Mutational refinement of a minibinder against HypA

The target was the hydrogenase maturation factor HypA from Bacteroidota.

Target sequence: MHELSIVMGIIDIAKKELKRAELSKIETIELEIGTLSGVEFEAFDFAWKIAVNDTVLEKAECNINRIEAKAKCVSCGHIFKTSSVFDQCPKCNELFSEILSGKELRVKSLTAS

Starting binder sequence: QKRIIPRFYLLYNEAFLMQILDAAERFEAAGEHEKAERFRENYEMNRKRQEEEIAAERARAAQ

A model of the two together, with the target as the first chain:
Amino acid sequence: MHELSIVMGIIDIAKKELKRAELSKIETIELEIGTLSGVEFEAFDFAWKIAVNDTVLEKAECNINRIEAKAKCVSCGHIFKTSSVFDQCPKCNELFSEILSGKELRVKSLTAS
Amino acid sequence: QKRIIPRFYLLYNEAFLMQILDAAERFEAAGEHEKAERFRENYEMNRKRQEEEIAAERARAAQ
């Protein structure tokens, strides 16, 4: 499961950062997950609940910031909201764009004690 | 209570990359071979960029 692999990666980051900070408990973890990341939120939630048991994240509050997808046309430079990797530029119909946001999959911050 | 900005914060996102390959496969199936090839090239560019970004993060974190 893709989402389970992601959650395991988040747990690994949390372990490393807790150890590096020389703290014992994670209170909250803040994630940034873009709308084009390919993360299925229902599956992510399921994977989280299973995987965090008996880890540093078991009791942590998980806050997800969903980031909307924006693209820049490679031809005319127009910036537009996008819902897929193949949406055409609304100004010039160019098929290809640079994804400026929406593919995020990262840990933004932790709080610990 | 302490707020931590992690040094290891990027996650490899195979699902995003697979969306690009899926688009290429859809264009290929529709006979749009040039568009399919452009999407395959876009896939390789994004895969390489993601790998480079993660490698750079790990190099910074090792200091």
């Amino acid at each position: 499961m893709h989402e389970l692999s992601i959650v395991m990666g988040i747990i690994d980051i949390a372990k490393k950062e807790l150890k590096r900070a020389e703290l014992s408990k994670i209170e909250t973890i803040e994630l940034e997950i873009g709308t084009l990341s390919g993360v299925e939120f229902e599956a992510f939630d399921f994977a989280w609940k299973i995987a965090v048991n008996d880890t540093v994240l078991e009791k942590a509050e998980c806050n997800i910031n969903r980031i909307e997808a924006k693209a820049k046309c490679v031809s005319c430079g127009h910036i537009f909201k996008t819902s897929s990797v193949f949406d055409q530029c609304p100004k010039c119909n160019e098929l290809f764009s640079e994804i400026l946001s929406g593919k995020e999959l990262r840990v933004k911050s932790l709080t610990a004690s | 209570q302490k707020r931590i900005i992690p040094r290891f914060y990027l996650l490899y996102n195979e699902a995003f990359l697979m969306q690009i390959l899926d688009a290429a496969e859809r264009f290929e199936a529709a006979g749009e071979h040039e568009k399919a090839e452009r999407f395959r090239e876009n896939y390789e560019m994004n895969r390489k960029r993601q790998e480079e970004e993660i490698a750079a993060e790990r190099a910074r974190a090792a200091q």

All structures were computer models, and every effect on binding was predicted from them rather than measured.

Step 1. L10Q and F39W altered the binder's loop residue Leu10, which lay against target Arg106, and its helix 2 residue Phe39, which met target Phe86, Leu95 and Phe96. The pair had essentially no predicted effect on binding, and the starting design remained the running best. Gln10 only grazed the target, while Trp39 exchanged Leu95 for target Val85, suggesting room for a larger nonpolar ring.

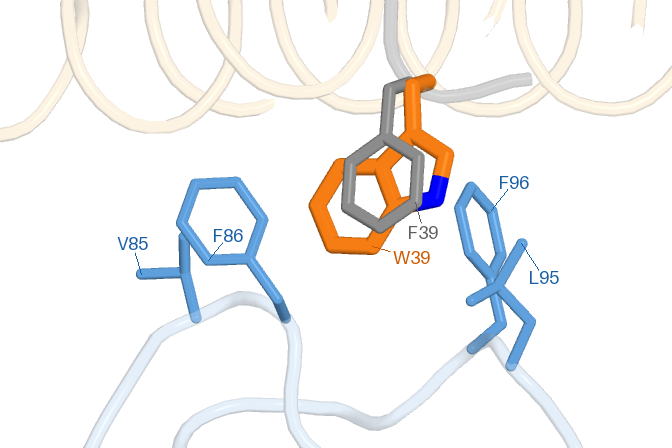
F39W near target Val85, Phe86, Leu95 and Phe96, with the old side chain gray, the new one orange and target residues blue. In every panel, a dashed line is a polar contact in that particular model; the text follows the consensus of the predictions, so the two can differ.

Step 2. R26M replaced an arginine in binder helix 1 that scarcely reached target Phe86. The predicted binding outcome, relative to the running best, was a gain, and the mutation was kept. Met26 rested against Phe86, probably because a flexible, uncharged side chain suited this hydrophobic surface.

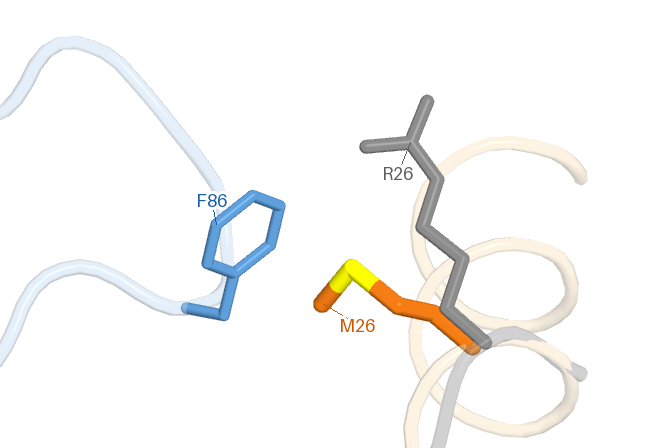
R26M beside target Phe86.

Step 3. K35L changed a lysine in binder helix 2 that contacted target Leu95. Built from the running best, the variant was predicted to be the weaker binder and was discarded. Leu35 touched both Leu95 and Phe96 of the target, so the contacts did not explain the loss.

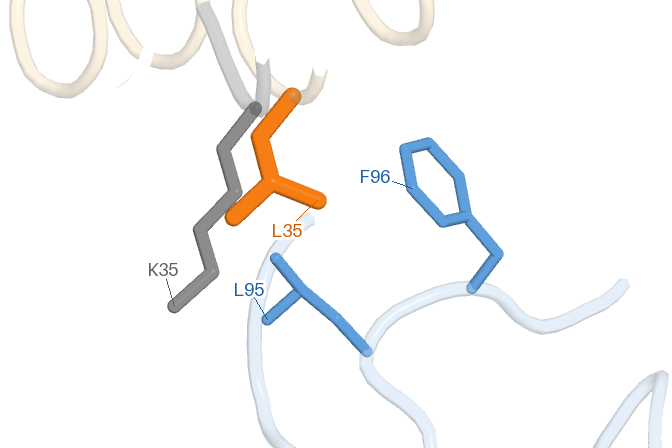
K35L beside target Leu95 and Phe96.

Step 4. F8L and F39N removed two binder rings: Phe8, against target Ile13, and Phe39, against target Phe86, Leu95 and Phe96. With the running best as the baseline, they sharply lowered predicted affinity and were dropped. Leu8 met target Lys16 and formed a backbone hydrogen bond to target Glu17, whereas Asn39 hardly reached the two phenylalanines. Uncovering that hydrophobic patch was the likelier cause, although neither mutation was tested alone.

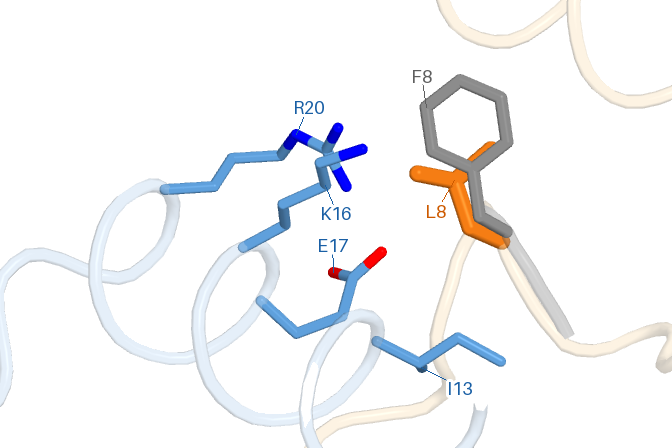
F8L with target Ile13, Lys16, Glu17 and Arg20.

Step 5. Q19M and F27W altered binder helix 1, where Gln19 hydrogen-bonded to the backbone of target Leu36 and touched target Val85, and Phe27 touched target Leu95. When they were introduced into the running best, modelled binding was greatly weakened, and neither was kept. Trp27 still met Leu95, but Met19 touched Leu36 without the hydrogen bond. That loss may have mattered, as may contacts lost by binder Arg3, Ile4 and Phe39.

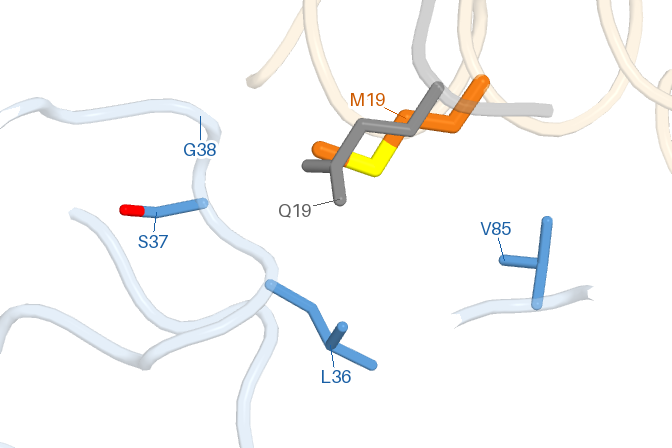
Q19M with target Leu36, Ser37, Gly38 and Val85.

Step 6. R7K and L10M changed the binder loop. Arg7 lay against target Arg20 and hydrogen-bonded through its backbone to target Glu17, while Leu10 skimmed target Leu105. The pair was predicted to have no appreciable effect and was not adopted. Lys7 preserved both contacts and the positive charge, and Met10 stayed peripheral, which plausibly explained the tolerance.

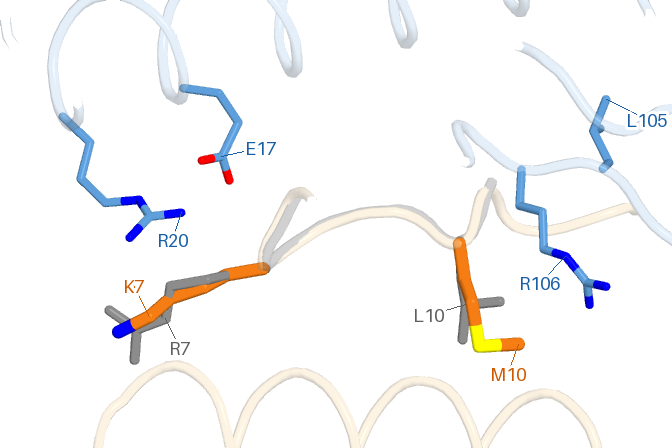
R7K and L10M with target Glu17, Arg20, Leu105 and Arg106.

Step 7. M26L and F39Y modified two binder residues that shared target Phe86, with Phe39 also covering target Leu95 and Phe96. Against the running best, the computed outcome was a large loss, and both were rejected. The variant could not be placed reliably on the target, leaving no contacts to interpret.

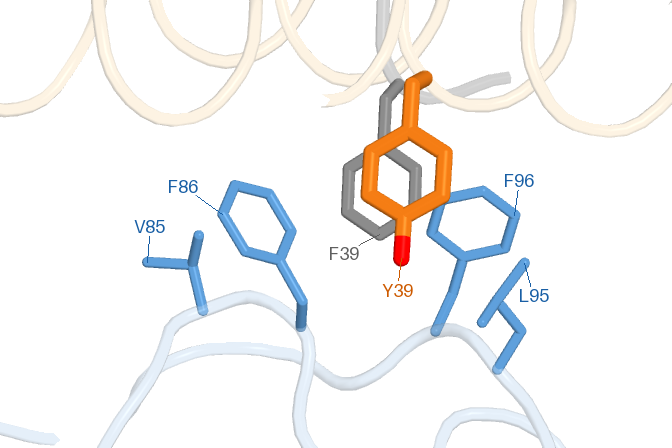
F39Y with target Val85, Phe86, Leu95 and Phe96.

Step 8. I4R and F8V replaced binder Ile4, which touched target Ala21 and shared a backbone hydrogen bond with target Leu110, and binder Phe8, which touched target Ile13. The variant was predicted to be neither stronger nor weaker than the running best, which stood. Arg4 made only glancing contacts, Val8 met target Arg106, and the binder's first residues changed partners, suggesting an adaptable terminus.

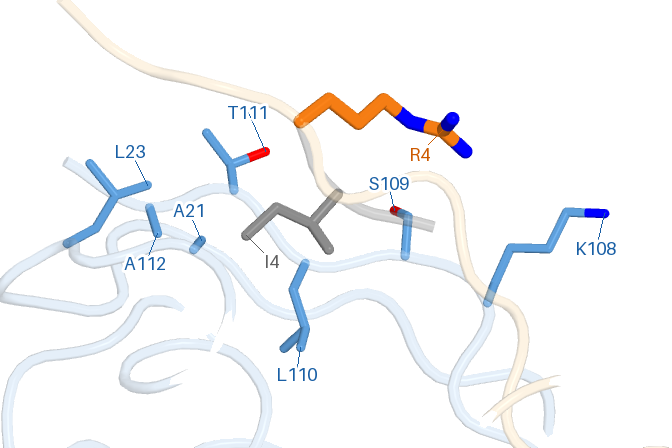
I4R near target Ala21, Leu23 and Lys108 through Ala112.

Step 9. Y9M and R49E changed binder Tyr9, which lay against target Arg106 and Val107 with a backbone hydrogen bond to the latter, and binder Arg49, in helix 2, which had no stable partner. Relative to the running best, they raised predicted affinity and were carried forward. Met9 kept the hydrogen bond and touched target Val107 and Lys108, while Glu49 formed a salt bridge with target Lys103. Charge complementarity may have helped, but the contributions were not separated.

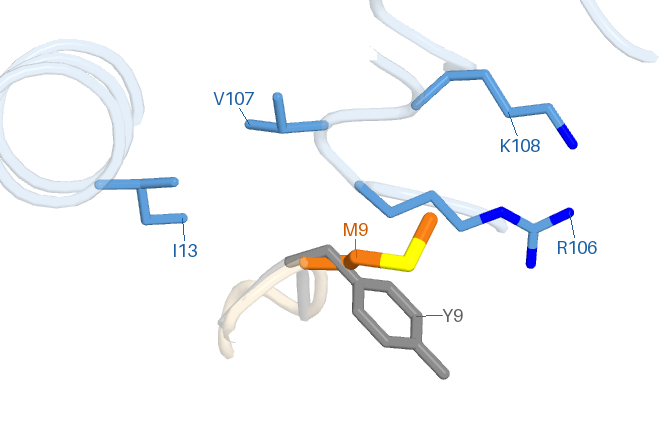
Y9M with target Ile13, Arg106, Val107 and Lys108.

Step 10. L10R and F39Y replaced binder Leu10, then against target Arg106, and binder Phe39, on target Phe86, Leu95 and Phe96. Introduced into the running best, they weakened predicted binding and were set aside. Arg10 brought a like charge near Arg106, while Tyr39 retained the ring contacts and hydrogen-bonded to the backbone of target Val85. Either repulsion or the cost of burying a hydroxyl could have been responsible.

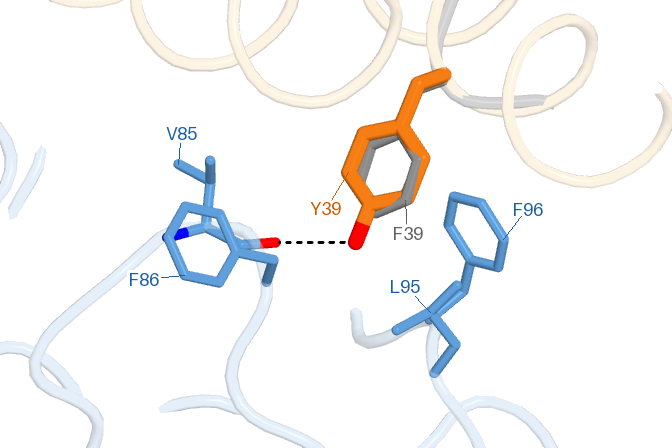
F39Y among target Val85, Phe86, Leu95 and Phe96.

Step 11. F8P and L10P altered the binder loop, where Phe8 only brushed target Ile13 and Glu17 and Leu10 contacted target Arg106. The predicted effect on binding was favorable, and both were retained. Pro8 lay against target Arg106 and Lys108, Pro10 made little contact, and binder Met9 gained Ile13 and Glu17 as partners. Proline restricts backbone motion, so the pair may have held the loop nearer its bound shape.

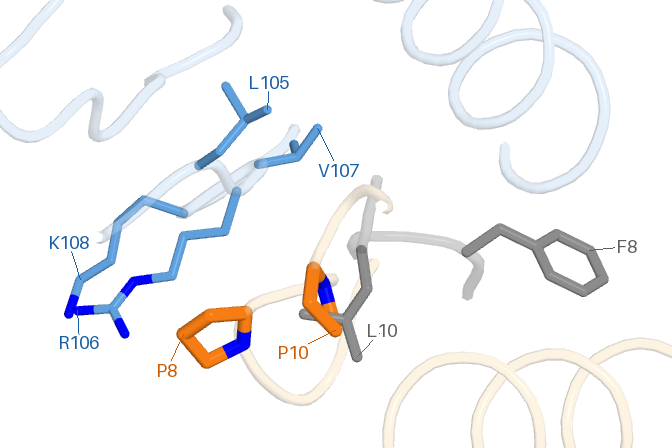
F8P and L10P beside target Leu105 through Lys108, with the old binder superimposed on the new pose.

Step 12. M45K and E57A changed binder helix 2, where Met45 had no persistent target contact and Glu57 sat near the like-charged target Glu17. Compared with the running best, the predicted outcome was a gain, and both were kept. Neither new residue engaged the target steadily, and binder Glu49 lost its salt bridge. Relief of repulsion was a plausible reason, though an effect of Lys45 could not be excluded.

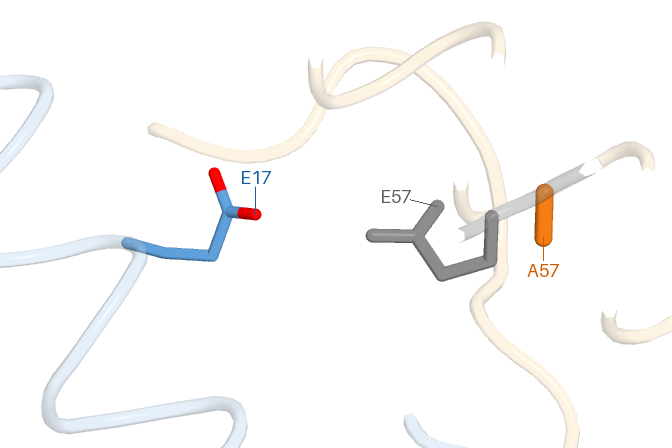
E57A with target Glu17.

Step 13. F16Y added a hydroxyl to binder Phe16, in helix 1, which touched target Val85 and Lys103 and shared a backbone hydrogen bond with target Ser37. The variant was predicted to bind about as well as the running best and was not adopted. Tyr16 kept those contacts and added target Leu36, suggesting that either ring sufficed.

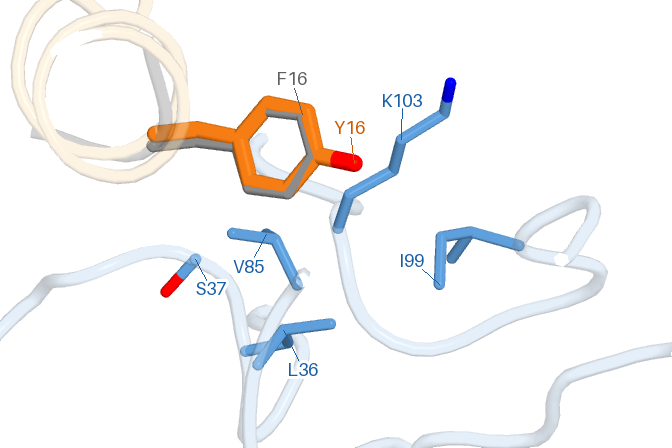
F16Y with target Leu36, Ser37, Val85, Ile99 and Lys103.

Step 14. F16E and N46V removed that same binder ring from target Val85 and Lys103, together with binder Asn46, which hydrogen-bonded to Lys103. From the baseline of the running best, computed affinity fell steeply, and the pair was rejected. Glu16 formed a salt bridge with Lys103 but lost target Val85 and Ser37, Val46 found no steady partner, and binder Gln19 lost its contacts. One ion pair apparently could not replace this packing and hydrogen bonding.

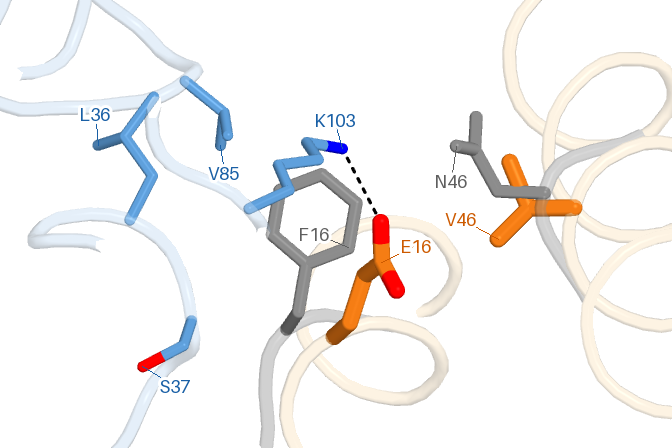
F16E and N46V with target Leu36, Ser37, Val85 and Lys103.

Step 15. F27Q replaced a binder ring resting on target Leu95. Its introduction into the running best left predicted binding essentially unchanged, and it was not kept. Gln27 made only faint contact with Leu95, while binder Ala23 reached target Phe86, so the ring seemed dispensable.

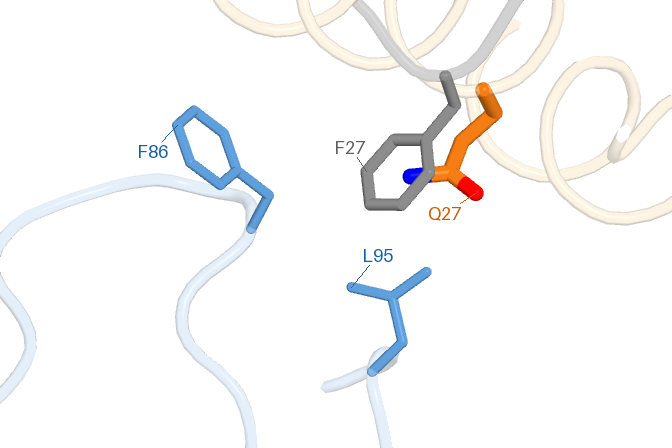
F27Q with target Phe86 and Leu95.

Step 16. R3Y and N13I changed binder Arg3 and Asn13, which hydrogen-bonded to the target backbone at Lys108 and Ser37, respectively; Asn13 also touched target Leu105. The predicted effect was strongly unfavorable, and the running best stood. Tyr3 met target Ser109 and Thr111, and Ile13 met target Ser37, Glu104 and Leu105, but both hydrogen bonds disappeared. The new packing probably failed to compensate, although neither mutation was isolated.

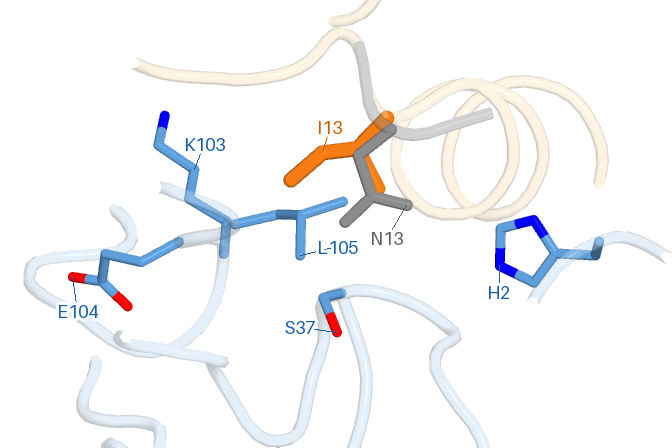
N13I with target His2, Ser37, Lys103, Glu104 and Leu105.

The best design overall emerged at step 12 and carried F8P, Y9M, L10P, R26M, M45K, R49E and E57A. It was predicted to bind far better than the starting design, with a confidently modelled interface.

Final binder sequence: QKRIIPRPMPLYNEAFLMQILDAAEMFEAAGEHEKAERFRENYEKNRKEQEEEIAAARARAAQ

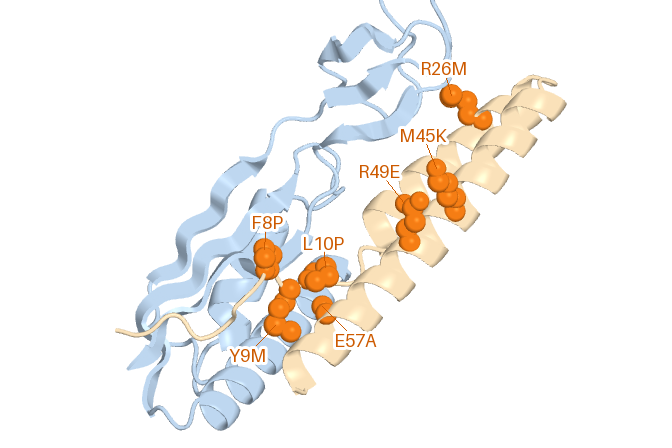
The final complex, with the target pale blue, the binder pale orange and side chains that differ from the start as orange spheres.

Taken together, the predictions favored nonpolar cover for target Phe86, Leu95 and Phe96, with methionine at binder position 26 and phenylalanine, or apparently tryptophan, at 39. Lysine nevertheless outperformed leucine at 35. The favored binder loop paired its backbone with the target strand through positions 4, 9 and 11, set Leu11 against target Ile10 and Ile13, and carried prolines at 8 and 10. The predictions also favored an aromatic ring at binder position 16 and hydrogen-bonding amides at 13, 19 and 46. They argued against asparagine or tyrosine at 39, against trading those amides for hydrophobic residues, and possibly against like charges near target Glu17 or Arg106. Most of these preferences rested on paired mutations and therefore remained inferences.